Scientist: The target is a crAss001_48 related protein from Aeromonas salmonicida: MSDQHIERMRKEHAELCDRLSKLNAFITTDTFGNLAIDEQNRMKRQLVAMREYADMLEARLAAVEEFRAA

The starting binder is a nanobody, numbered sequentially along its chain: QVKLEESGGGLVQAGGSLRLSCAASERTVDFMNAAWFRQAPGAEREFVAVIGWNGDRTYYADSVKGRFTISRDNAKVTVYLQMNNLKREDTAVYFCAVLWNWLERKDSKKPDYWGQGTQVTVSS

This is the structural model for those sequences.
Amino acid sequence: MSDQHIERMRKEHAELCDRLSKLNAFITTDTFGNLAIDEQNRMKRQLVAMREYADMLEARLAAVEEFRAA
Amino acid sequence: QVKLEESGGGLVQAGGSLRLSCAASERTVDFMNAAWFRQAPGAEREFVAVIGWNGDRTYYADSVKGRFTISRDNAKVTVYLQMNNLKREDTAVYFCAVLWNWLERKDSKKPDYWGQGTQVTVSS
């Protein structure tokens, strides 16, 4: 895996964590609570999907750092 | 606003066990990684253990591997640290923390929220 590909993955991961934080914060608001229940459920599922994607990027990046540190 | 409150600390003899709890005030932590750090007198705060948001992965400092177990119960919005075979060098204030980025899990300057800490004292 090239250094450029790794750096793009780090940037993508950082941006995803930021978006995840913001979506999670929105879900706690009264504005969210006033949305239709089906939309609330879709956005909660979106949060899970984003969290899992971030986990996979983290696992791939952690494997690279463990290899380089060894 | 997230509040984290640790409990379960105290005085224990070497070889003993304690279980720390960290209760969160908001379910905003359900999708965050949770960690324990500790700080001995005159030392820098150091990483102890971390668990992923869904409990599928954990990571431990070498000094506690095999003796400490981090877990979480999202139904109770609570993170735990089971500490077995305690040693005098485990004496510290233990802090609960939550963070978004797993890659920053060991960095004491990166957590998004911190608890106030609970004292653990291991006597010989």

Where does it sit?

Colleague: On a helical surface. Its CDR1 lies against the target's Asn24, Thr28, Leu47, Val48 and Arg51. CDR2 meets Arg51, Asp55 and Glu58, while CDR3 reaches from His13 to Asn24 and across to Glu58. The structures and binding changes are all computed, not measured. Each candidate is compared with the parent, the best design so far.

Scientist: Can I order W53R, in CDR2, without worrying about losing binding?

Colleague: No, predicted binding drops sharply. The binder's Trp53 packs against the target's Arg51 and hydrogen-bonds to Asp55. Arginine gives no reliable pose, perhaps because it puts a positive charge beside Arg51.

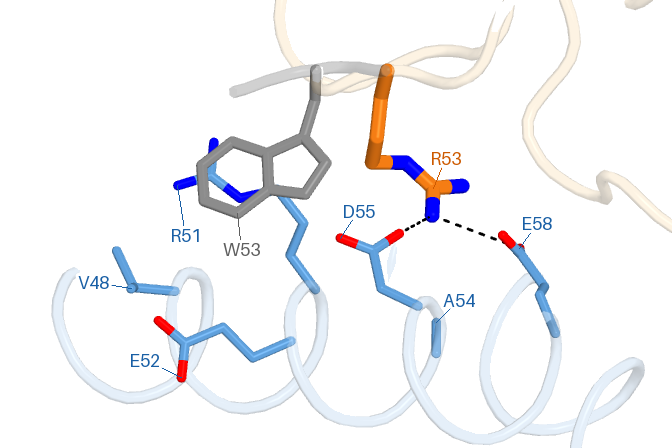
W53R near the target's Arg51 and Asp55, with the old side chain gray, the new one orange and target residues blue. In every panel, a dashed line is a polar contact in that particular model; the discussion ignores those that don't recur across predictions.

Scientist: Does F31G, in CDR1, improve binding?

Colleague: No, it is predicted to make binding worse. Phe31 covers the target's Leu47, Val48 and Arg51, and its backbone hydrogen-bonds to Arg51. Glycine removes the side chain and probably loosens the loop, leaving the placement uncertain.

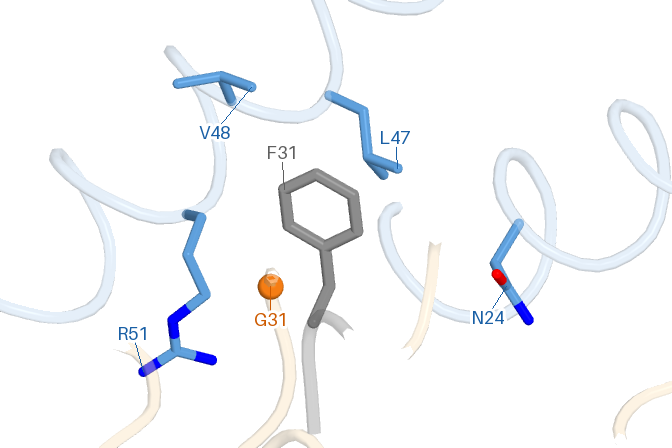
F31G beside the target's Leu47, Val48 and Arg51.

Scientist: Does the candidate with F31N and W100H hold on as well as before?

Colleague: Yes, about as well in the model, so the parent stays. Asn31 retains only the contact with the target's Leu47. In CDR3, His100 keeps tryptophan's contacts with the target's Ser21, Asn24 and Arg51 but loses Leu20. The binder's Glu26 gains the target's Thr28, while its Asn101 leaves His13. The contacts don't explain why these losses cost so little.

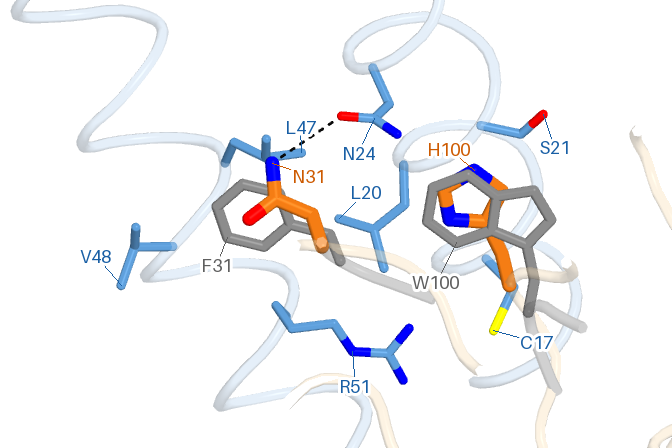
W100H and F31N near the target's Leu20, Ser21, Asn24 and Leu47.

Scientist: I need a binder at least as good as the parent. Does W102K clear that bar?

Colleague: No, the prediction falls far short. Trp102, in CDR3, rests against the target's Glu58. Lysine offers a complementary charge, yet no dependable pose emerges, suggesting that the broad ring matters more.

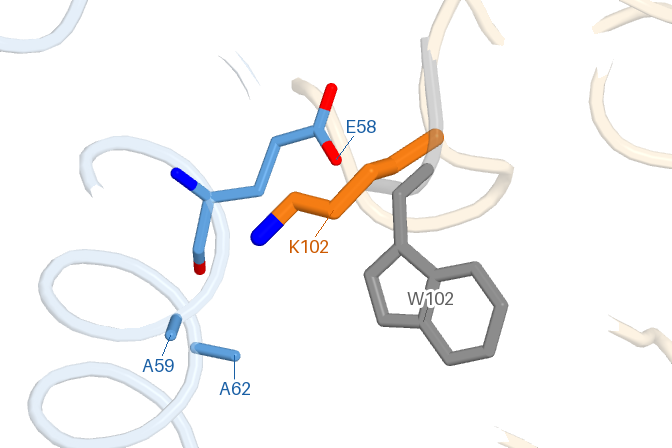
W102K laid onto the parent's pose near the target's Glu58.

Scientist: Does N33D reduce the binder's hold?

Colleague: Yes, the predicted hold is greatly reduced, with no trustworthy pose. Asn33, in CDR1, only grazes the target's Arg51, so its contacts don't explain this. An acid might suit Arg51, but could also repel Glu58.

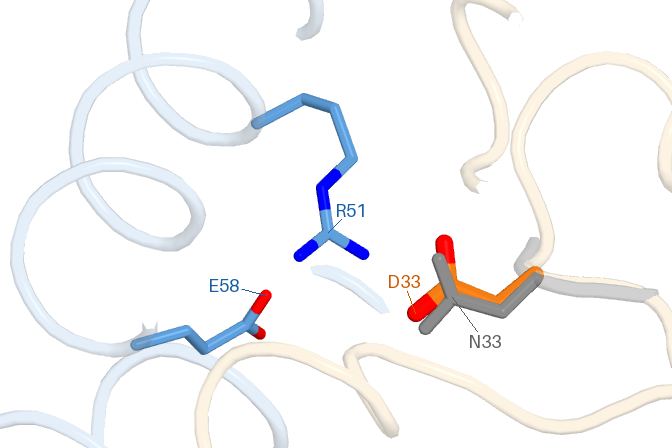
N33D laid onto the parent's pose near the target's Arg51 and Glu58.

Scientist: Would T28N and R57K together be worth keeping?

Colleague: Yes, predicted binding improves, and this becomes the parent. The binder's Asn28 keeps threonine's backbone hydrogen bond to the target's Asn24 and its packing on the target's Thr28. In CDR2, Arg57 formed salt bridges with the target's Asp55 and Glu58 but lay close to the positive Arg51. Lys57 pairs only with Glu58 and avoids that repulsion, which may help, though neither substitution is isolated. The binder's Asn101 also loses His13.

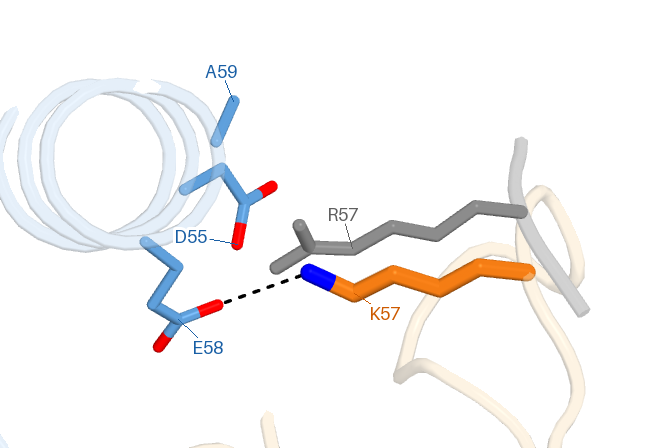
R57K beside the target's Asp55 and Glu58.

Scientist: Can I order F31L with N101D without losing binding?

Colleague: Yes, binding is expected to improve, so both carry forward. Leu31 preserves phenylalanine's contacts, and Asp101, in CDR3, rests on the target's Cys17 as asparagine did. The changes lie nearby: the binder's Gln1 and Glu26 engage the target's Thr28, while Asn28 leaves it and trades its backbone bond to Asn24 for a side-chain one. CDR1 may settle better, but the credit belongs to the pair.

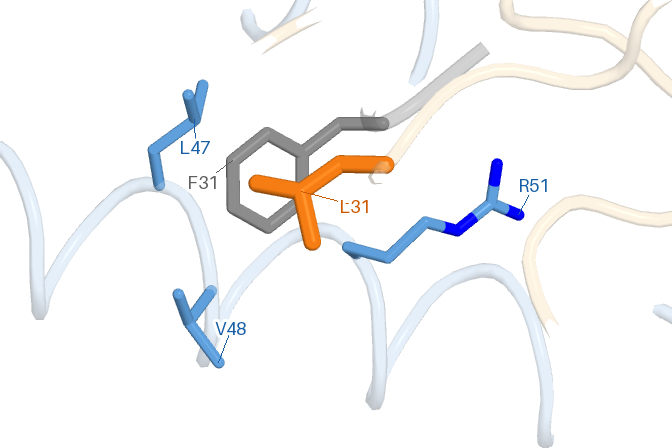
F31L against the target's Leu47, Val48 and Arg51.

Scientist: Do W100L and D101I together improve binding?

Colleague: No, they make predicted binding far worse, with no convincing pose. Trp100 spans the target's Cys17, Leu20, Ser21, Asn24 and Leu47, and Asp101 touches Cys17. Leucine may be a poor replacement for a flat ring, though isoleucine could also be responsible.

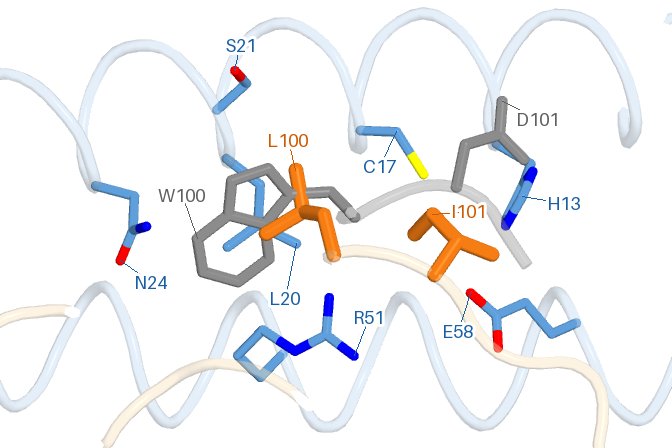
W100L and D101I near the target's Cys17, Leu20, Ser21 and Asn24.

Scientist: Does the L103F candidate hold on as well as the parent?

Colleague: Yes, and the model has it holding better, making it the new parent. In CDR3, Leu103 touches the target's His13 and Glu58. Phenylalanine keeps these and reaches Arg10 and Leu61, so the larger ring probably fills available space. The binder's Asp101 also gains a salt bridge to Arg10, while its Trp53 loses contact with Glu52.

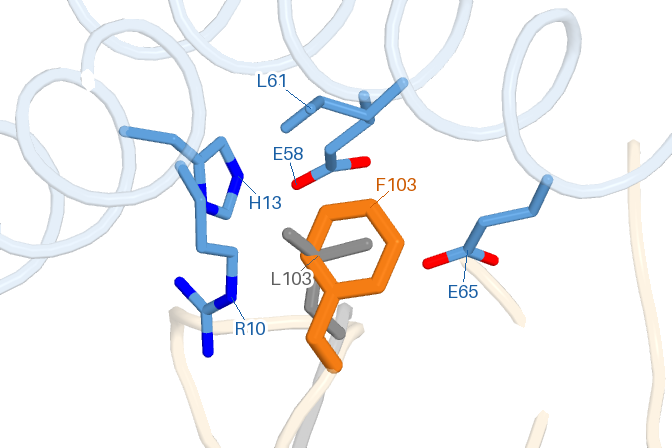
L103F among the target's Arg10, His13, Glu58 and Leu61.

Scientist: Does K57M at least match the parent?

Colleague: No, it is predicted to fall short. Methionine is similar in length to lysine but uncharged, and the salt bridge to the target's Glu58 dwindles to a faint touch. That apparently outweighs relieving a repulsion between the binder's Asp56 and the target's Asp55.

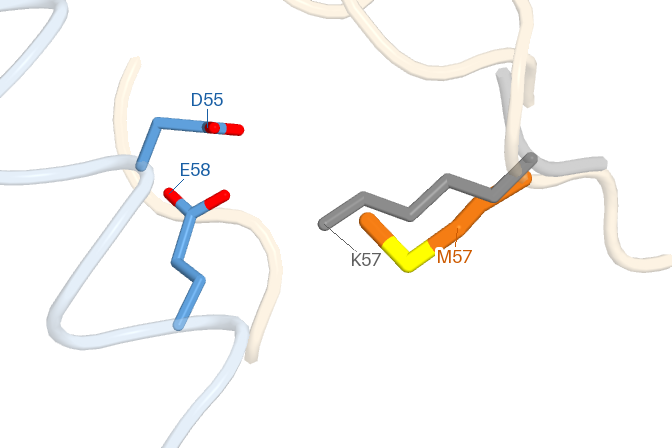
K57M near the target's Asp55 and Glu58.

Scientist: Does L31I weaken the hold?

Colleague: Yes, severely in the prediction. Leu31 packs on the target's Leu47 and Arg51, with a backbone hydrogen bond to Arg51. Isoleucine is just as hydrophobic but yields no settled pose. Its branch next to the backbone may crowd the loop.

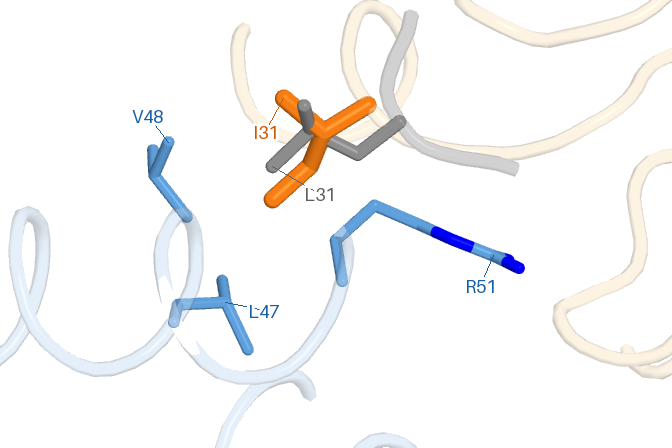
L31I beside the target's Leu47 and Arg51.

Scientist: Would N28F be worth adopting?

Colleague: No, expected binding declines steeply. The binder's Asn28 hydrogen-bonds to the target's Asn24 and now touches Leu47. Phenylalanine cannot make that side-chain bond and may be too bulky; the model finds no firm placement.

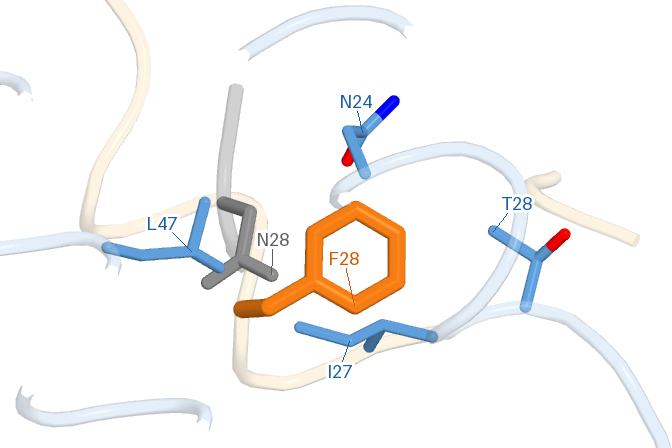
N28F near the target's Asn24, Thr28 and Leu47.

Scientist: Can I order L31R with D112E and keep the binding?

Colleague: No, predicted binding drops. Arg31 still touches the target's Arg51 but loses the backbone bond and Leu47. In CDR3, Glu112 preserves aspartate's hydrogen bond to the target's Ser21. The binder's Glu26 leaves the target's Thr28, and the Asp56 repulsion eases. Arginine against arginine looks the likelier cause, though the pair leaves that open.

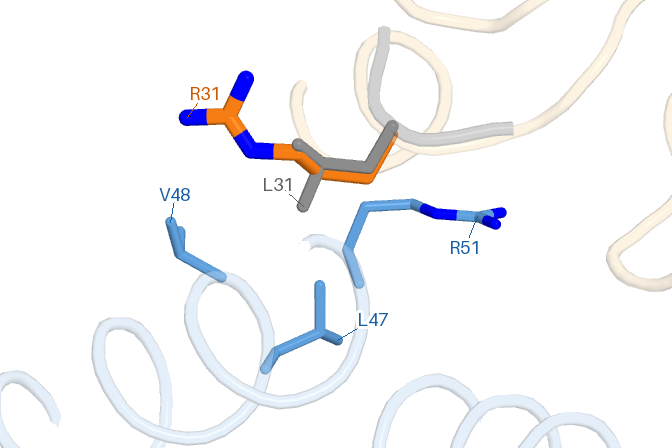
L31R beside the target's Leu47 and Arg51.

Scientist: Does W100G improve binding?

Colleague: No, it is computed to be far worse, without a credible pose. Glycine removes the ring covering the target's Cys17, Leu20, Ser21 and Asn24. Since histidine was tolerated alongside F31N, a flat ring may be what this surface needs.

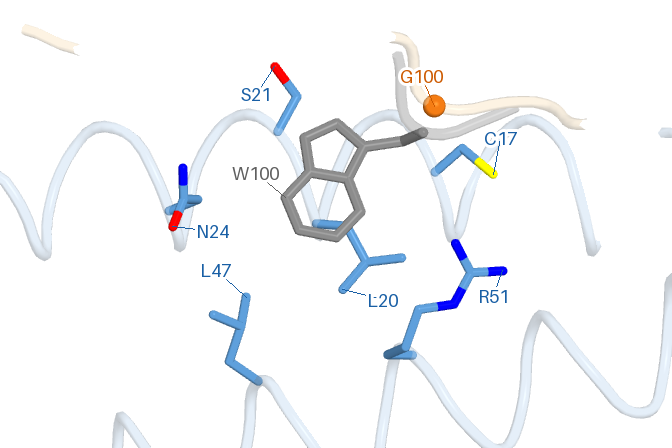
W100G laid onto the parent's pose near the target's Cys17, Leu20, Ser21 and Asn24.

Scientist: With E26H and K57V, does the binder hold on as well?

Colleague: No, the modelled hold is much weaker and the pose unresolved. Glu26, at the start of CDR1, packs on the target's Thr28, and Lys57 pairs with Glu58. Valine cannot form that salt bridge, echoing methionine, but histidine's share of the loss is unknown.

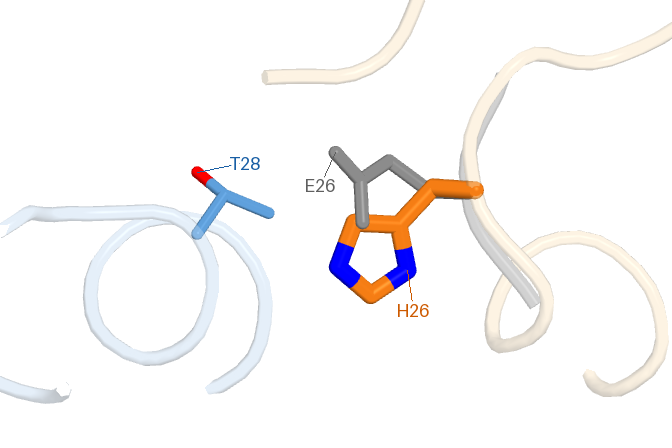
E26H laid onto the parent's pose beside the target's Thr28.

Scientist: Does W53H clear the bar set by the parent?

Colleague: Yes, it surpasses it in the prediction and becomes the parent. Like tryptophan, His53 packs on the target's Arg51 and Asp55 and hydrogen-bonds to Asp55. The binder's Asp56 no longer crowds Asp55, while its Asp101 loses a contact with His13. A smaller ring may fit more comfortably, without arginine's permanent charge.

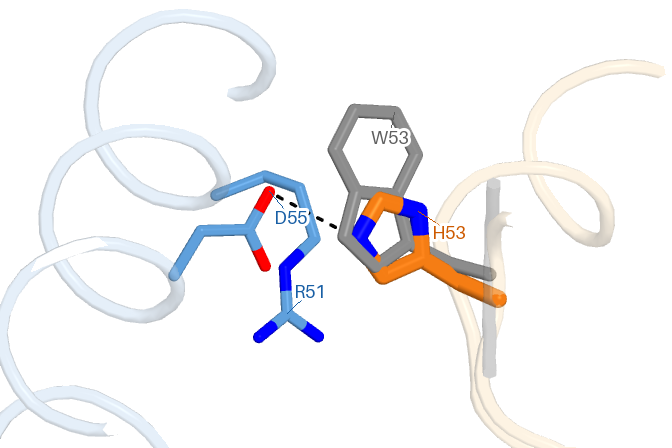
W53H beside the target's Arg51 and Asp55.

Scientist: Does D112Y reduce the hold?

Colleague: Yes, the predicted hold is reduced. The binder's Asp112 hydrogen-bonds to the target's Ser21, whereas tyrosine merely rests against it. Packing seems a poor exchange for that polar bond.

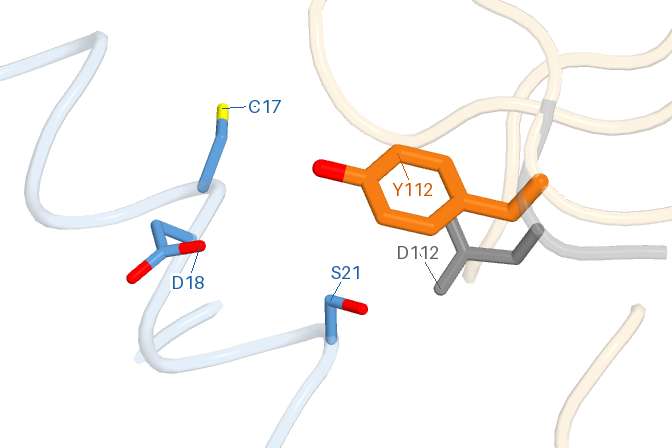
D112Y near the target's Cys17, Asp18 and Ser21.

Scientist: Would N28I with L99I be worth keeping?

Colleague: No, predicted binding declines heavily and no clear pose remains. Ile28 cannot supply asparagine's side-chain bond to the target's Asn24. Leu99, in CDR3, has no consistent target contact, but changing it could disturb the loop, so either substitution may contribute.

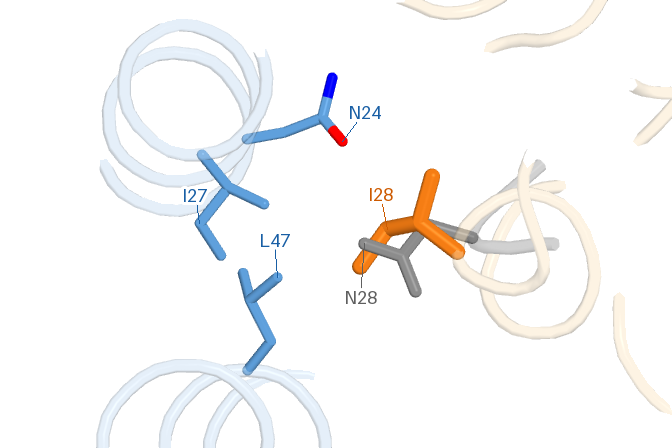
N28I near the target's Asn24, Ile27 and Leu47.

Scientist: Which design comes out best overall?

Colleague: The one carrying T28N, F31L, W53H, R57K, N101D and L103F. It is predicted to bind far better than the start, with a confidently modelled interface: QVKLEESGGGLVQAGGSLRLSCAASERNVDLMNAAWFRQAPGAEREFVAVIGHNGDKTYYADSVKGRFTISRDNAKVTVYLQMNNLKREDTAVYFCAVLWDWFERKDSKKPDYWGQGTQVTVSS

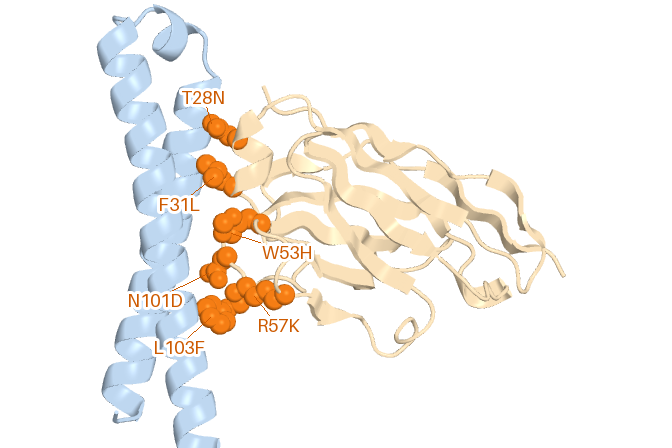
The whole final complex, with the target pale blue, the binder pale orange and side chains that differ from the start as orange spheres.

Scientist: So what does this target want from a binder?

Colleague: The predictions favor rings in the binder's CDR3: Trp100 across the target's Cys17 to Asn24, Phe103 between Arg10, His13, Glu58 and Leu61, and tryptophan retained at 102. In CDR1, they favor Leu31 against the target's Leu47 and Arg51, though it arrived together with Asp101, which touches Cys17. In CDR2, they favor a compact, hydrogen-bonding ring at 53, facing Arg51 and Asp55.

Around these, they favor polar partners: the binder's Asn28 for Asn24, Lys57 for Glu58 and Asp112 for Ser21, with Gln1 bonding backbone to backbone with the target's Thr28. They argue against replacing the side chains at 28, 57 or 112 with hydrophobic ones, placing arginine beside the target's Arg51, putting glycine at 31 or 100, and using isoleucine at 31, aspartate at 33 or lysine at 102.